# Side-chain substitutions in a nanobody against a ParB/Sulfiredoxin domain-containing protein

The target is a ParB/Sulfiredoxin domain-containing protein from Pseudomonadota, possibly represented here by a single domain. Its binding site consists mostly of loops that mix aromatic residues and prolines with charged side chains.

Target sequence: MRFRFPLLPAEFEIPDAWWSDAGMNAFCARTPAYRSALGAIAVPLREIEPPFRNPEAMRDWHGFDRERLVRILNGIAADTVIAPVPVSTLARTGFPESPFRYRIRDGLHRFYASVAAGFECLPVVIE

Starting binder, a 121-residue nanobody: DVQLVESGGGLVQPGGSLRLSCAASGFTFSIRKQGWFRQAPGKEREFIGSILVDLGVTFYAVSEKGRFTISRDNSKNTLYLQMNSLRPEDTAVYYCAARTYKSPSDVVLYWGQGTLVTVSS

Here is the predicted structure of the unmutated complex.
Amino acid sequence: MRFRFPLLPAEFEIPDAWWSDAGMNAFCARTPAYRSALGAIAVPLREIEPPFRNPEAMRDWHGFDRERLVRILNGIAADTVIAPVPVSTLARTGFPESPFRYRIRDGLHRFYASVAAGFECLPVVIE
Amino acid sequence: DVQLVESGGGLVQPGGSLRLSCAASGFTFSIRKQGWFRQAPGKEREFIGSILVDLGVTFYAVSEKGRFTISRDNSKNTLYLQMNSLRPEDTAVYYCAARTYKSPSDVVLYWGQGTLVTVSS
């Protein structure tokens, strides 16, 4: 299945079998973000710089780990509590025309699963 | 040693075209974003545009009116700026910049030496 980044002319793919294995075939986002821990804040996905998917580090599919991605998607489909993503704010002194306000410190699969699920926001903690 | 080397500058007539190159070498961390800036005599450095390297998505300054195009050849680790319909006010030193994440907490911006573009009759 192919998915679009919010407000960007770019796409990514998740294998159809992984989507089905996660129980996502009938899923429709009904909330702005996945359910997360108390103290998490929801920030717009369009304000987060997409994390680099390194295919040398995670070899299953274009920089994804199958087990991690399917586990996160299954948690979304089952509406379980999923940990918030640690982010930092991006400095504006480098590239002033950047649309992004946040950089993910850890949580690549939670970011991409949220985009694919059709959420508008990601639960985060700002560090 | 980390290096960004601009080339392709020179003298060009108004209405002409020029393609600048920026070759990157010596980076031990993936370059996430690159961009072009310019500085005209007596003016502050001006942002032209950037590219998010892994996605190939380009962003241009609001003042940019479509005469300039940014592209990248990832196999050559080289950024390009195609400049068309050049005007005398485009005369400036053009700089390449690259942003990398040196560590989870450390965002570093690297600059090239610049290449001079002169637009004159």

Numbering is sequential along each chain, with no antibody scheme applied, and residues belong to the binder unless assigned to the target. Initially, all three binding loops (CDR1 to CDR3) and the framework gather around target Phe95, CDR2 covers a nonpolar patch around target Leu8 and Phe100, and two arginines pair with target Glu49.

Each variant is built on and compared with the baseline, the best design so far. All structures and binding effects are computed rather than measured, and may be mistaken.

## Asp54 to Val, Val107 to Ser

Changing aspartate 54 to valine and valine 107 to serine seems to hurt predicted binding greatly. In the baseline, Asp54 of CDR2 rests against target Phe52, while Val107 of CDR3 has no consistent partner. The variant cannot be placed reliably on the target, leaving the cause unresolved.

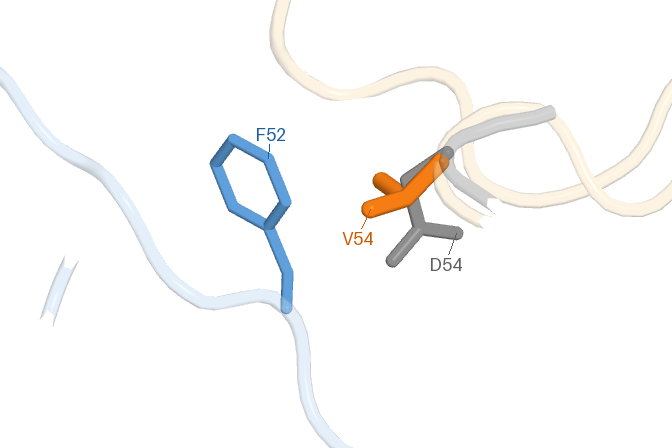
Aspartate 54 to valine beside target Phe52, with the old side chain gray, the new one orange and the target blue. These views use one predicted model apiece and draw its polar contacts as dashes; a bond that most other predictions lack is treated as absent in the text.

## Arg32 to Gln, Lys33 to Gly

The predicted effect of arginine 32 to glutamine with lysine 33 to glycine is strongly unfavorable. In CDR1, Arg32 originally engages target Glu49, Pro50 and Phe52, and Lys33 lies against target Phe95. No dependable binding geometry emerges afterward, perhaps because glycine removes that packing and loosens the loop.

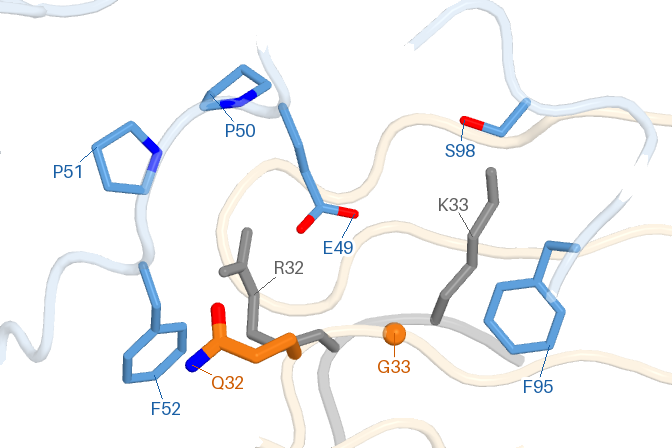
Arginine 32 to glutamine and lysine 33 to glycine, with target Glu49, Phe52 and Phe95.

## Phe59 to Lys, Leu109 to Asn

Assuming the binder acquires phenylalanine 59 to lysine and leucine 109 to asparagine, the complex is expected to be less stable. Phe59 covers target Leu8, Pro99 and Phe100, and Leu109 meets target Phe95. Their replacements instead hydrogen-bond to target Glu97 and Thr93, respectively, which probably compensates poorly for the lost nonpolar burial.

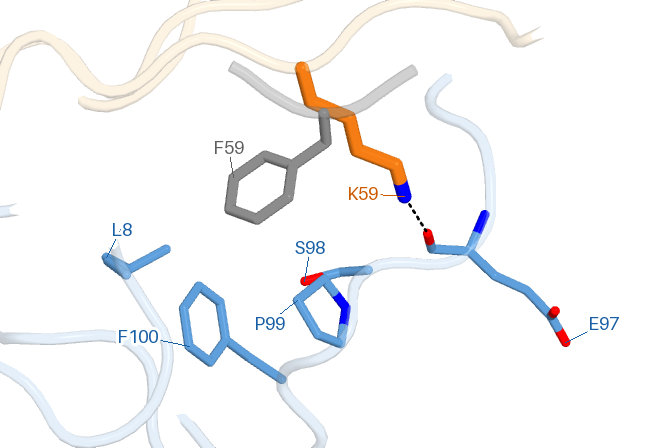
Phenylalanine 59 to lysine, with target Leu8, Glu97, Pro99 and Phe100.

## Gly35 to Ala, Pro104 to Glu

There is reason to expect that glycine 35 to alanine with proline 104 to glutamate leaves binding about the same. Ala35 gains contact with target Phe95 as Phe37 and Ser50 lose it, suggesting an even trade. Position 104 still only grazes the target, and neither substitution is kept.

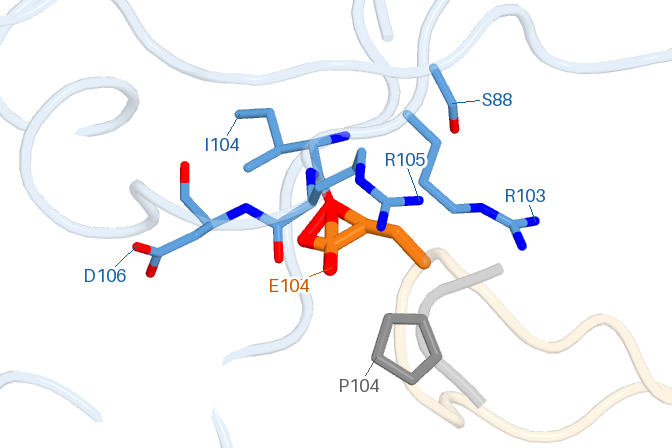
Proline 104 to glutamate, with target Arg103 and Arg105.

## Val57 to Gln, Pro104 to Arg

With valine 57 changed to glutamine and proline 104 to arginine, the binder is predicted to bind far more loosely. Val57 normally sits against target Leu8 and Pro9, and Pro104 brushes target Arg103. The variant's placement is uncertain, but either a polar group on the nonpolar patch or repulsion between arginines could contribute.

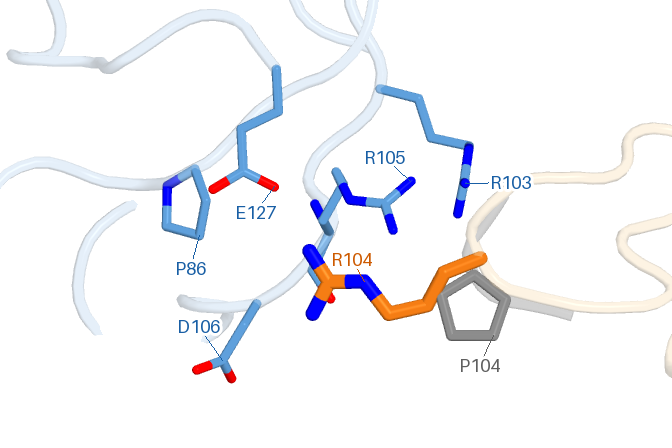
Proline 104 to arginine, superimposed on the baseline pose, with target Arg103 and Arg105.

## Arg32 to Gln, Val107 to Pro

Changing arginine 32 to glutamine and valine 107 to proline seems to do little to predicted binding. Gln32 stays against target Phe52 but loses the salt bridge to target Glu49 and the hydrogen bond to target Pro50. Other contacts may compensate: Lys33 pairs with target Glu49, Asp54 pairs with target Arg53, and Pro107 meets target Arg103. The starting design remains the baseline.

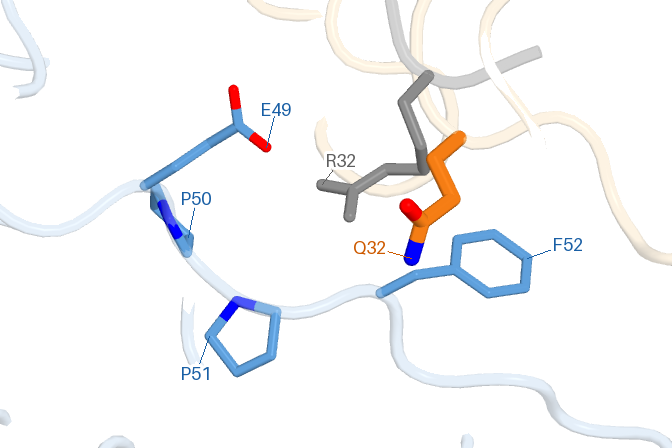
Arginine 32 to glutamine, with target Glu49, Pro50 and Phe52.

## Arg32 to Glu, Lys33 to Val

The computed effect of arginine 32 to glutamate with lysine 33 to valine is favorable. Position 32 switches its salt bridge from target Glu49 to target Arg103, although its negative charge remains near the former. Val33 preserves contact with target Phe95, and Asp54 gains a hydrogen bond to the backbone of target Arg53.

Valine plausibly suits an aromatic neighbor better than lysine, whose charge is costly to bury, but the two contributions are not separated here. Both substitutions enter the baseline.

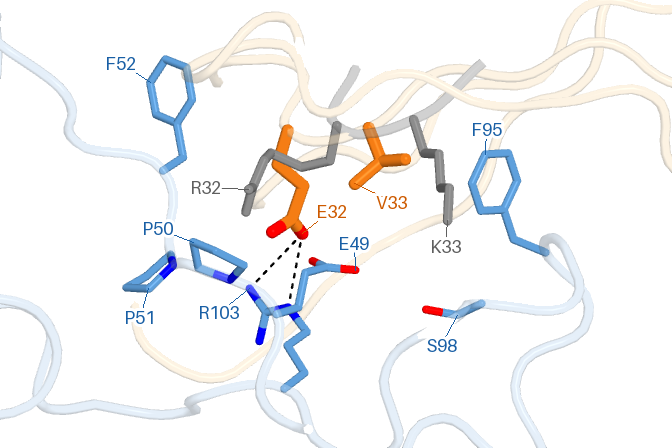
Arginine 32 to glutamate and lysine 33 to valine, with target Glu49, Phe95 and Arg103.

## Ser105 to Trp, Leu109 to Val

Assuming the binder acquires serine 105 to tryptophan and leucine 109 to valine, the modelled complex is about as stable as before. Trp105 leans on target Arg105, which serine scarcely reached, and Val109 retains contact with target Phe95. The added CDR3 contact apparently offers little, and the pair is set aside.

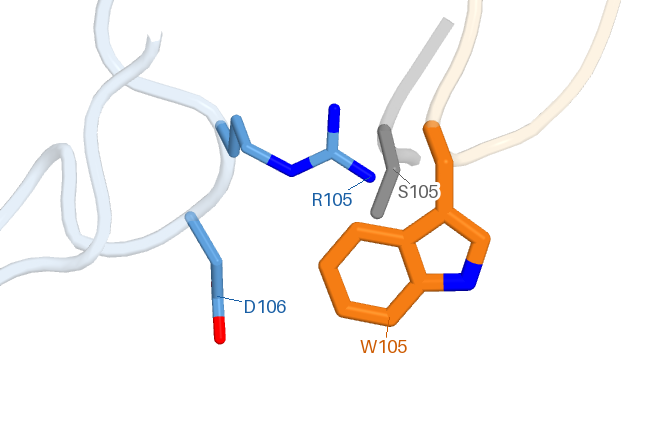
Serine 105 to tryptophan, with target Arg105 and Asp106.

## Leu55 to Phe, Val107 to Ile

There is reason to expect that leucine 55 to phenylalanine with valine 107 to isoleucine makes binding much weaker. Leu55 fits among target Phe5, Ala10 and Pro50, while Val107 now contacts target Arg103. The variant yields no reliable complex. Both positions stay hydrophobic, so size or shape is the likelier problem.

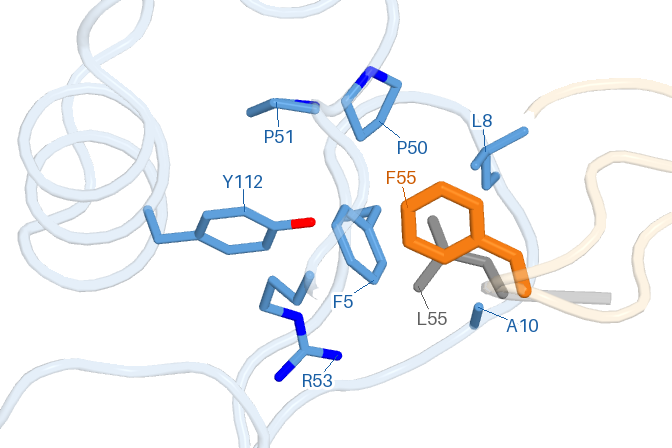
Leucine 55 to phenylalanine, with target Phe5, Ala10 and Pro50.

## Val33 to Gly, Val107 to Pro

Once valine 33 is changed to glycine and valine 107 to proline, predicted binding is looser. Their respective contacts with target Phe95 and Arg103 nearly vanish, and Leu55 leaves target Ala10. Because Pro107 was tolerated earlier, albeit in another background, suspicion falls mainly on the missing side chain at position 33.

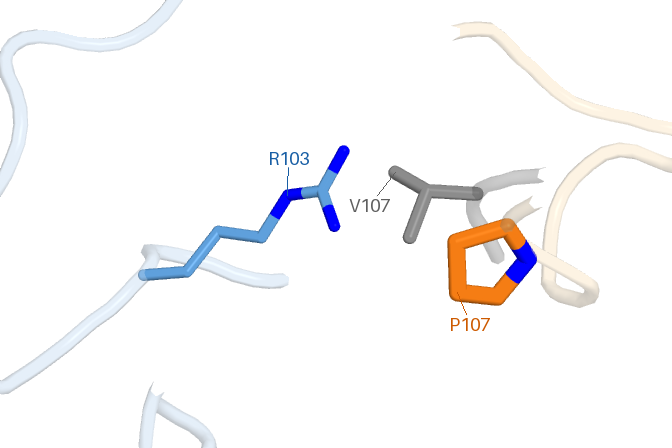
Valine 107 to proline, with target Arg103.

## Arg99 to Asn

The predicted effect of arginine 99 to asparagine is strongly unfavorable. Arg99 in CDR3 supplies the baseline's only salt bridge to target Glu49, despite lying near positively charged target Arg103. With the shorter, neutral asparagine, no convincing bound arrangement is found, suggesting that the bridge outweighs the repulsion.

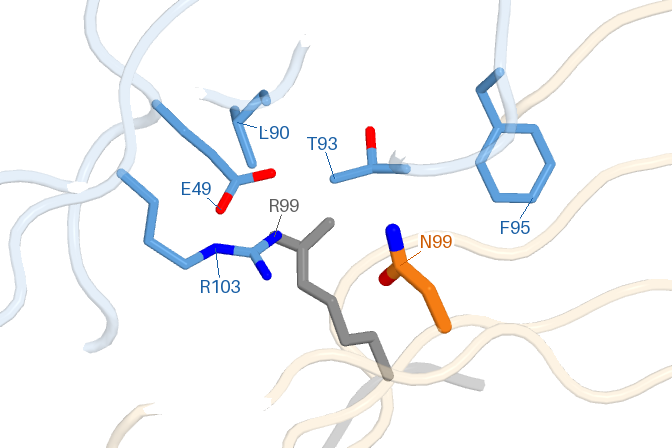
Arginine 99 to asparagine, with target Glu49 and Arg103.

## Tyr101 to Val

Assuming the binder acquires tyrosine 101 to valine, the complex is expected to be more stable. Tyr101 lies against target Arg103, whereas Val101 contacts target Phe52, and the backbones of Thr100, Val101 and Ser103 form hydrogen bonds to target Arg103. Removing the ring may let CDR3 settle around that arginine. The substitution is carried forward.

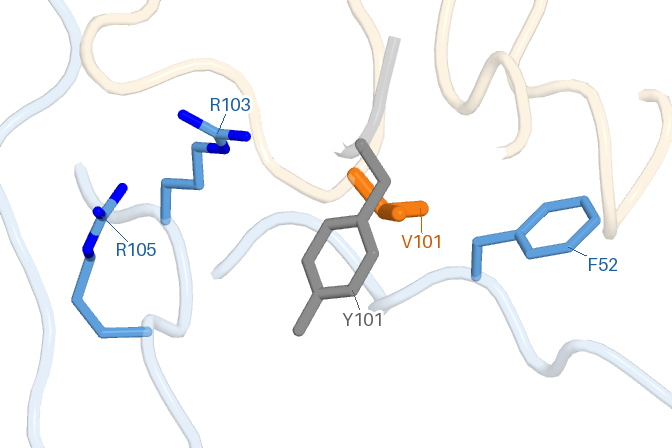
Tyrosine 101 to valine, with target Phe52 and Arg103.

## Ser30 to Tyr

There is reason to expect that serine 30 to tyrosine makes binding neither stronger nor weaker. Ser30 touches target Phe52 and hydrogen-bonds to target Asn54. Tyrosine extends across both to target Pro55 and Glu56, but that hydrogen bond disappears, as does the one between Val101 and target Arg103. Gains and losses may cancel, and serine stays.

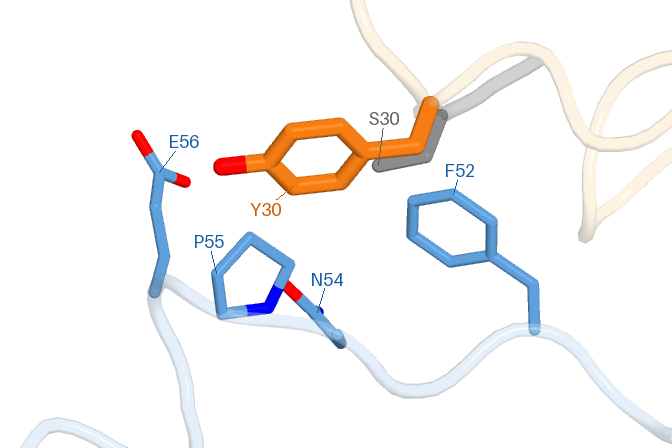
Serine 30 to tyrosine, with target Phe52, Asn54, Pro55 and Glu56.

## Leu52 to Arg

Once leucine 52 is changed to arginine, the binder is predicted to bind far more loosely. Leu52 nestles against target Glu49, Pro50 and Phe100. Arginine instead hydrogen-bonds to the target backbone at Pro50 and Pro51, while Asp54 loses its salt bridge to target Arg53. A long, charged side chain probably disturbs the close fit of CDR2.

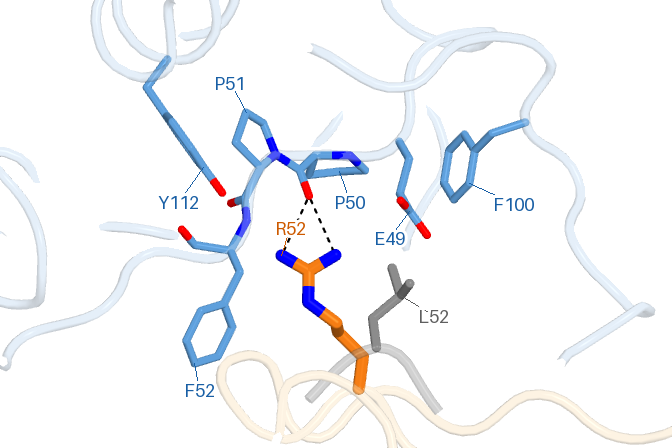
Leucine 52 to arginine, with target Glu49, Pro50, Pro51 and Phe100.

## Ser50 to Arg, Ser105 to Asp

Changing serine 50 to arginine and serine 105 to aspartate seems to help predicted binding. Like serine, Arg50 in CDR2 contacts target Phe95, but it also reaches target Ser98 and hydrogen-bonds to the backbone of target Pro96. In the framework, Phe37 and Val62 gain contacts with target Pro96 and Glu97, respectively, although Phe47 leaves target Phe95.

Position 105 still only skims target Arg103, so a fuller grip around Arg50 is the likelier explanation, though it is not tested alone. Both substitutions join the baseline.

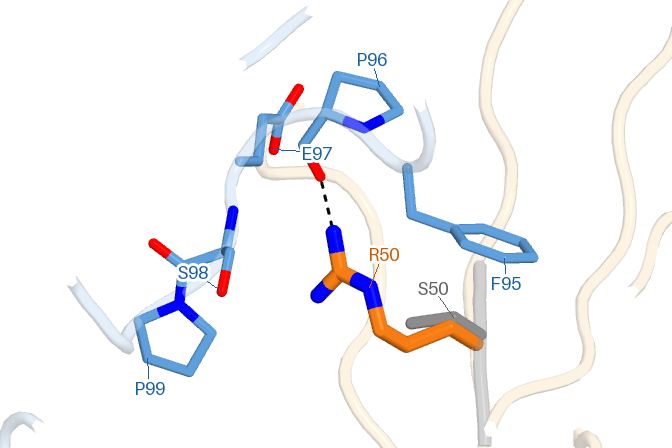
Serine 50 to arginine, with target Phe95, Pro96, Glu97 and Ser98.

## Gln34 to Met, Ala98 to Val

The computed effect of glutamine 34 to methionine with alanine 98 to valine is strongly unfavorable. Both positions make only glancing contact with target Phe95 before and after, so their own contacts do not explain the result. Glu32, Leu55 and Val57 each lose a target contact, hinting at shifted loops.

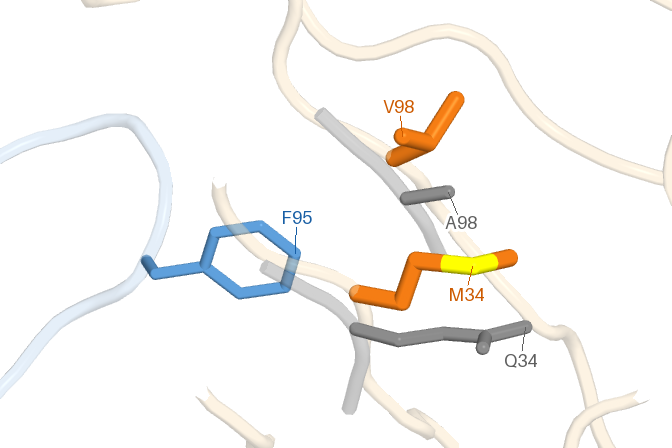
Glutamine 34 to methionine and alanine 98 to valine, with target Phe95.

## Asp54 to Glu, Ala97 to Lys

Assuming the binder acquires aspartate 54 to glutamate and alanine 97 to lysine, the modelled complex is less stable. Glu54 preserves the interactions with target Phe52 and Arg53. Lys97 stays against target Phe95 and adds a hydrogen bond to target Gly94, but Phe37 and Phe47 lose target Pro96 and Glu97, respectively. Lysine may crowd this target loop away from the framework.

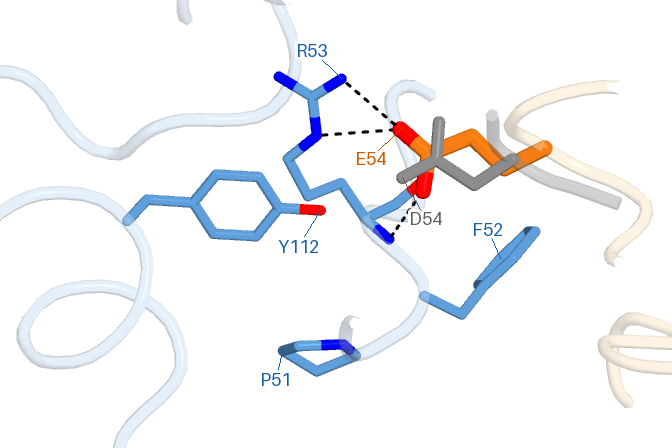
Aspartate 54 to glutamate, with target Phe52 and Arg53.

## Glu32 to Gln

There is reason to expect that glutamate 32 to glutamine leaves binding essentially unchanged. The amide keeps contact with target Phe52 while shedding both the salt bridge to target Arg103 and the repulsion from target Glu49. These effects may offset each other, so negative charge here appears dispensable. The baseline keeps Glu32.

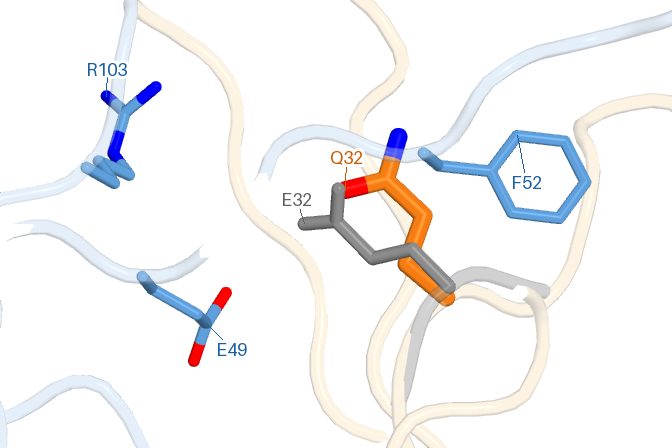
Glutamate 32 to glutamine, with target Glu49, Phe52 and Arg103.

## The resulting design and the target's preferences

The best design combines arginine 32 to glutamate, lysine 33 to valine, serine 50 to arginine, tyrosine 101 to valine and serine 105 to aspartate. Its predicted binding is far better than that of the starting nanobody, and its interface is modelled with confidence.

Final sequence: DVQLVESGGGLVQPGGSLRLSCAASGFTFSIEVQGWFRQAPGKEREFIGRILVDLGVTFYAVSEKGRFTISRDNSKNTLYLQMNSLRPEDTAVYYCAARTVKSPDDVVLYWGQGTLVTVSS

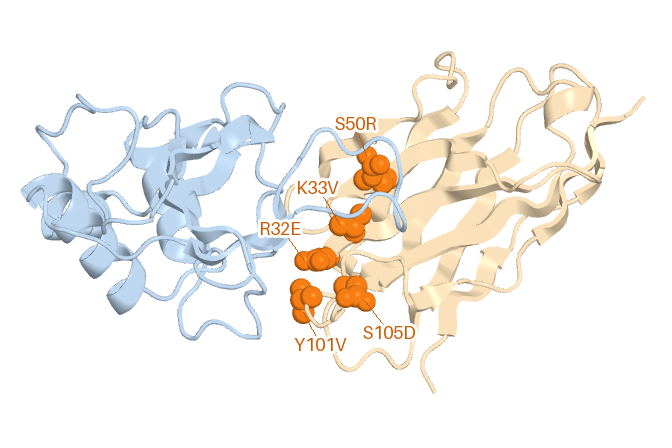
The final complex, with the target pale blue, the binder pale orange and side chains that differ from the start as orange spheres.

The predictions favor nonpolar coverage of two target regions. Target Phe95 and Pro96 are enclosed by compact Val33 and Ala97 and aromatic Phe37 and Phe47, with Arg50 reaching the loop's backbone. The patch around target Phe5, Leu8 and Phe100 is served by hydrophobic Leu52, Leu55, Val57 and Phe59.

Among polar contacts, they favor Arg99 opposite target Glu49, an acidic residue at position 54 opposite target Arg53, and a compact valine at position 101, which appears to let the CDR3 backbone engage target Arg103. Positions 30, 32 and 105 allow some latitude.

The predictions argue against arginine at position 52 and asparagine at 99. Less certainly, since these come from paired substitutions, they disfavor glycine at 33, valine at 54, added bulk at 55 or 97, polar residues at 57 or 59, and methionine at 34 combined with valine at 98. Above all, they discourage trading established nonpolar packing for new hydrogen bonds.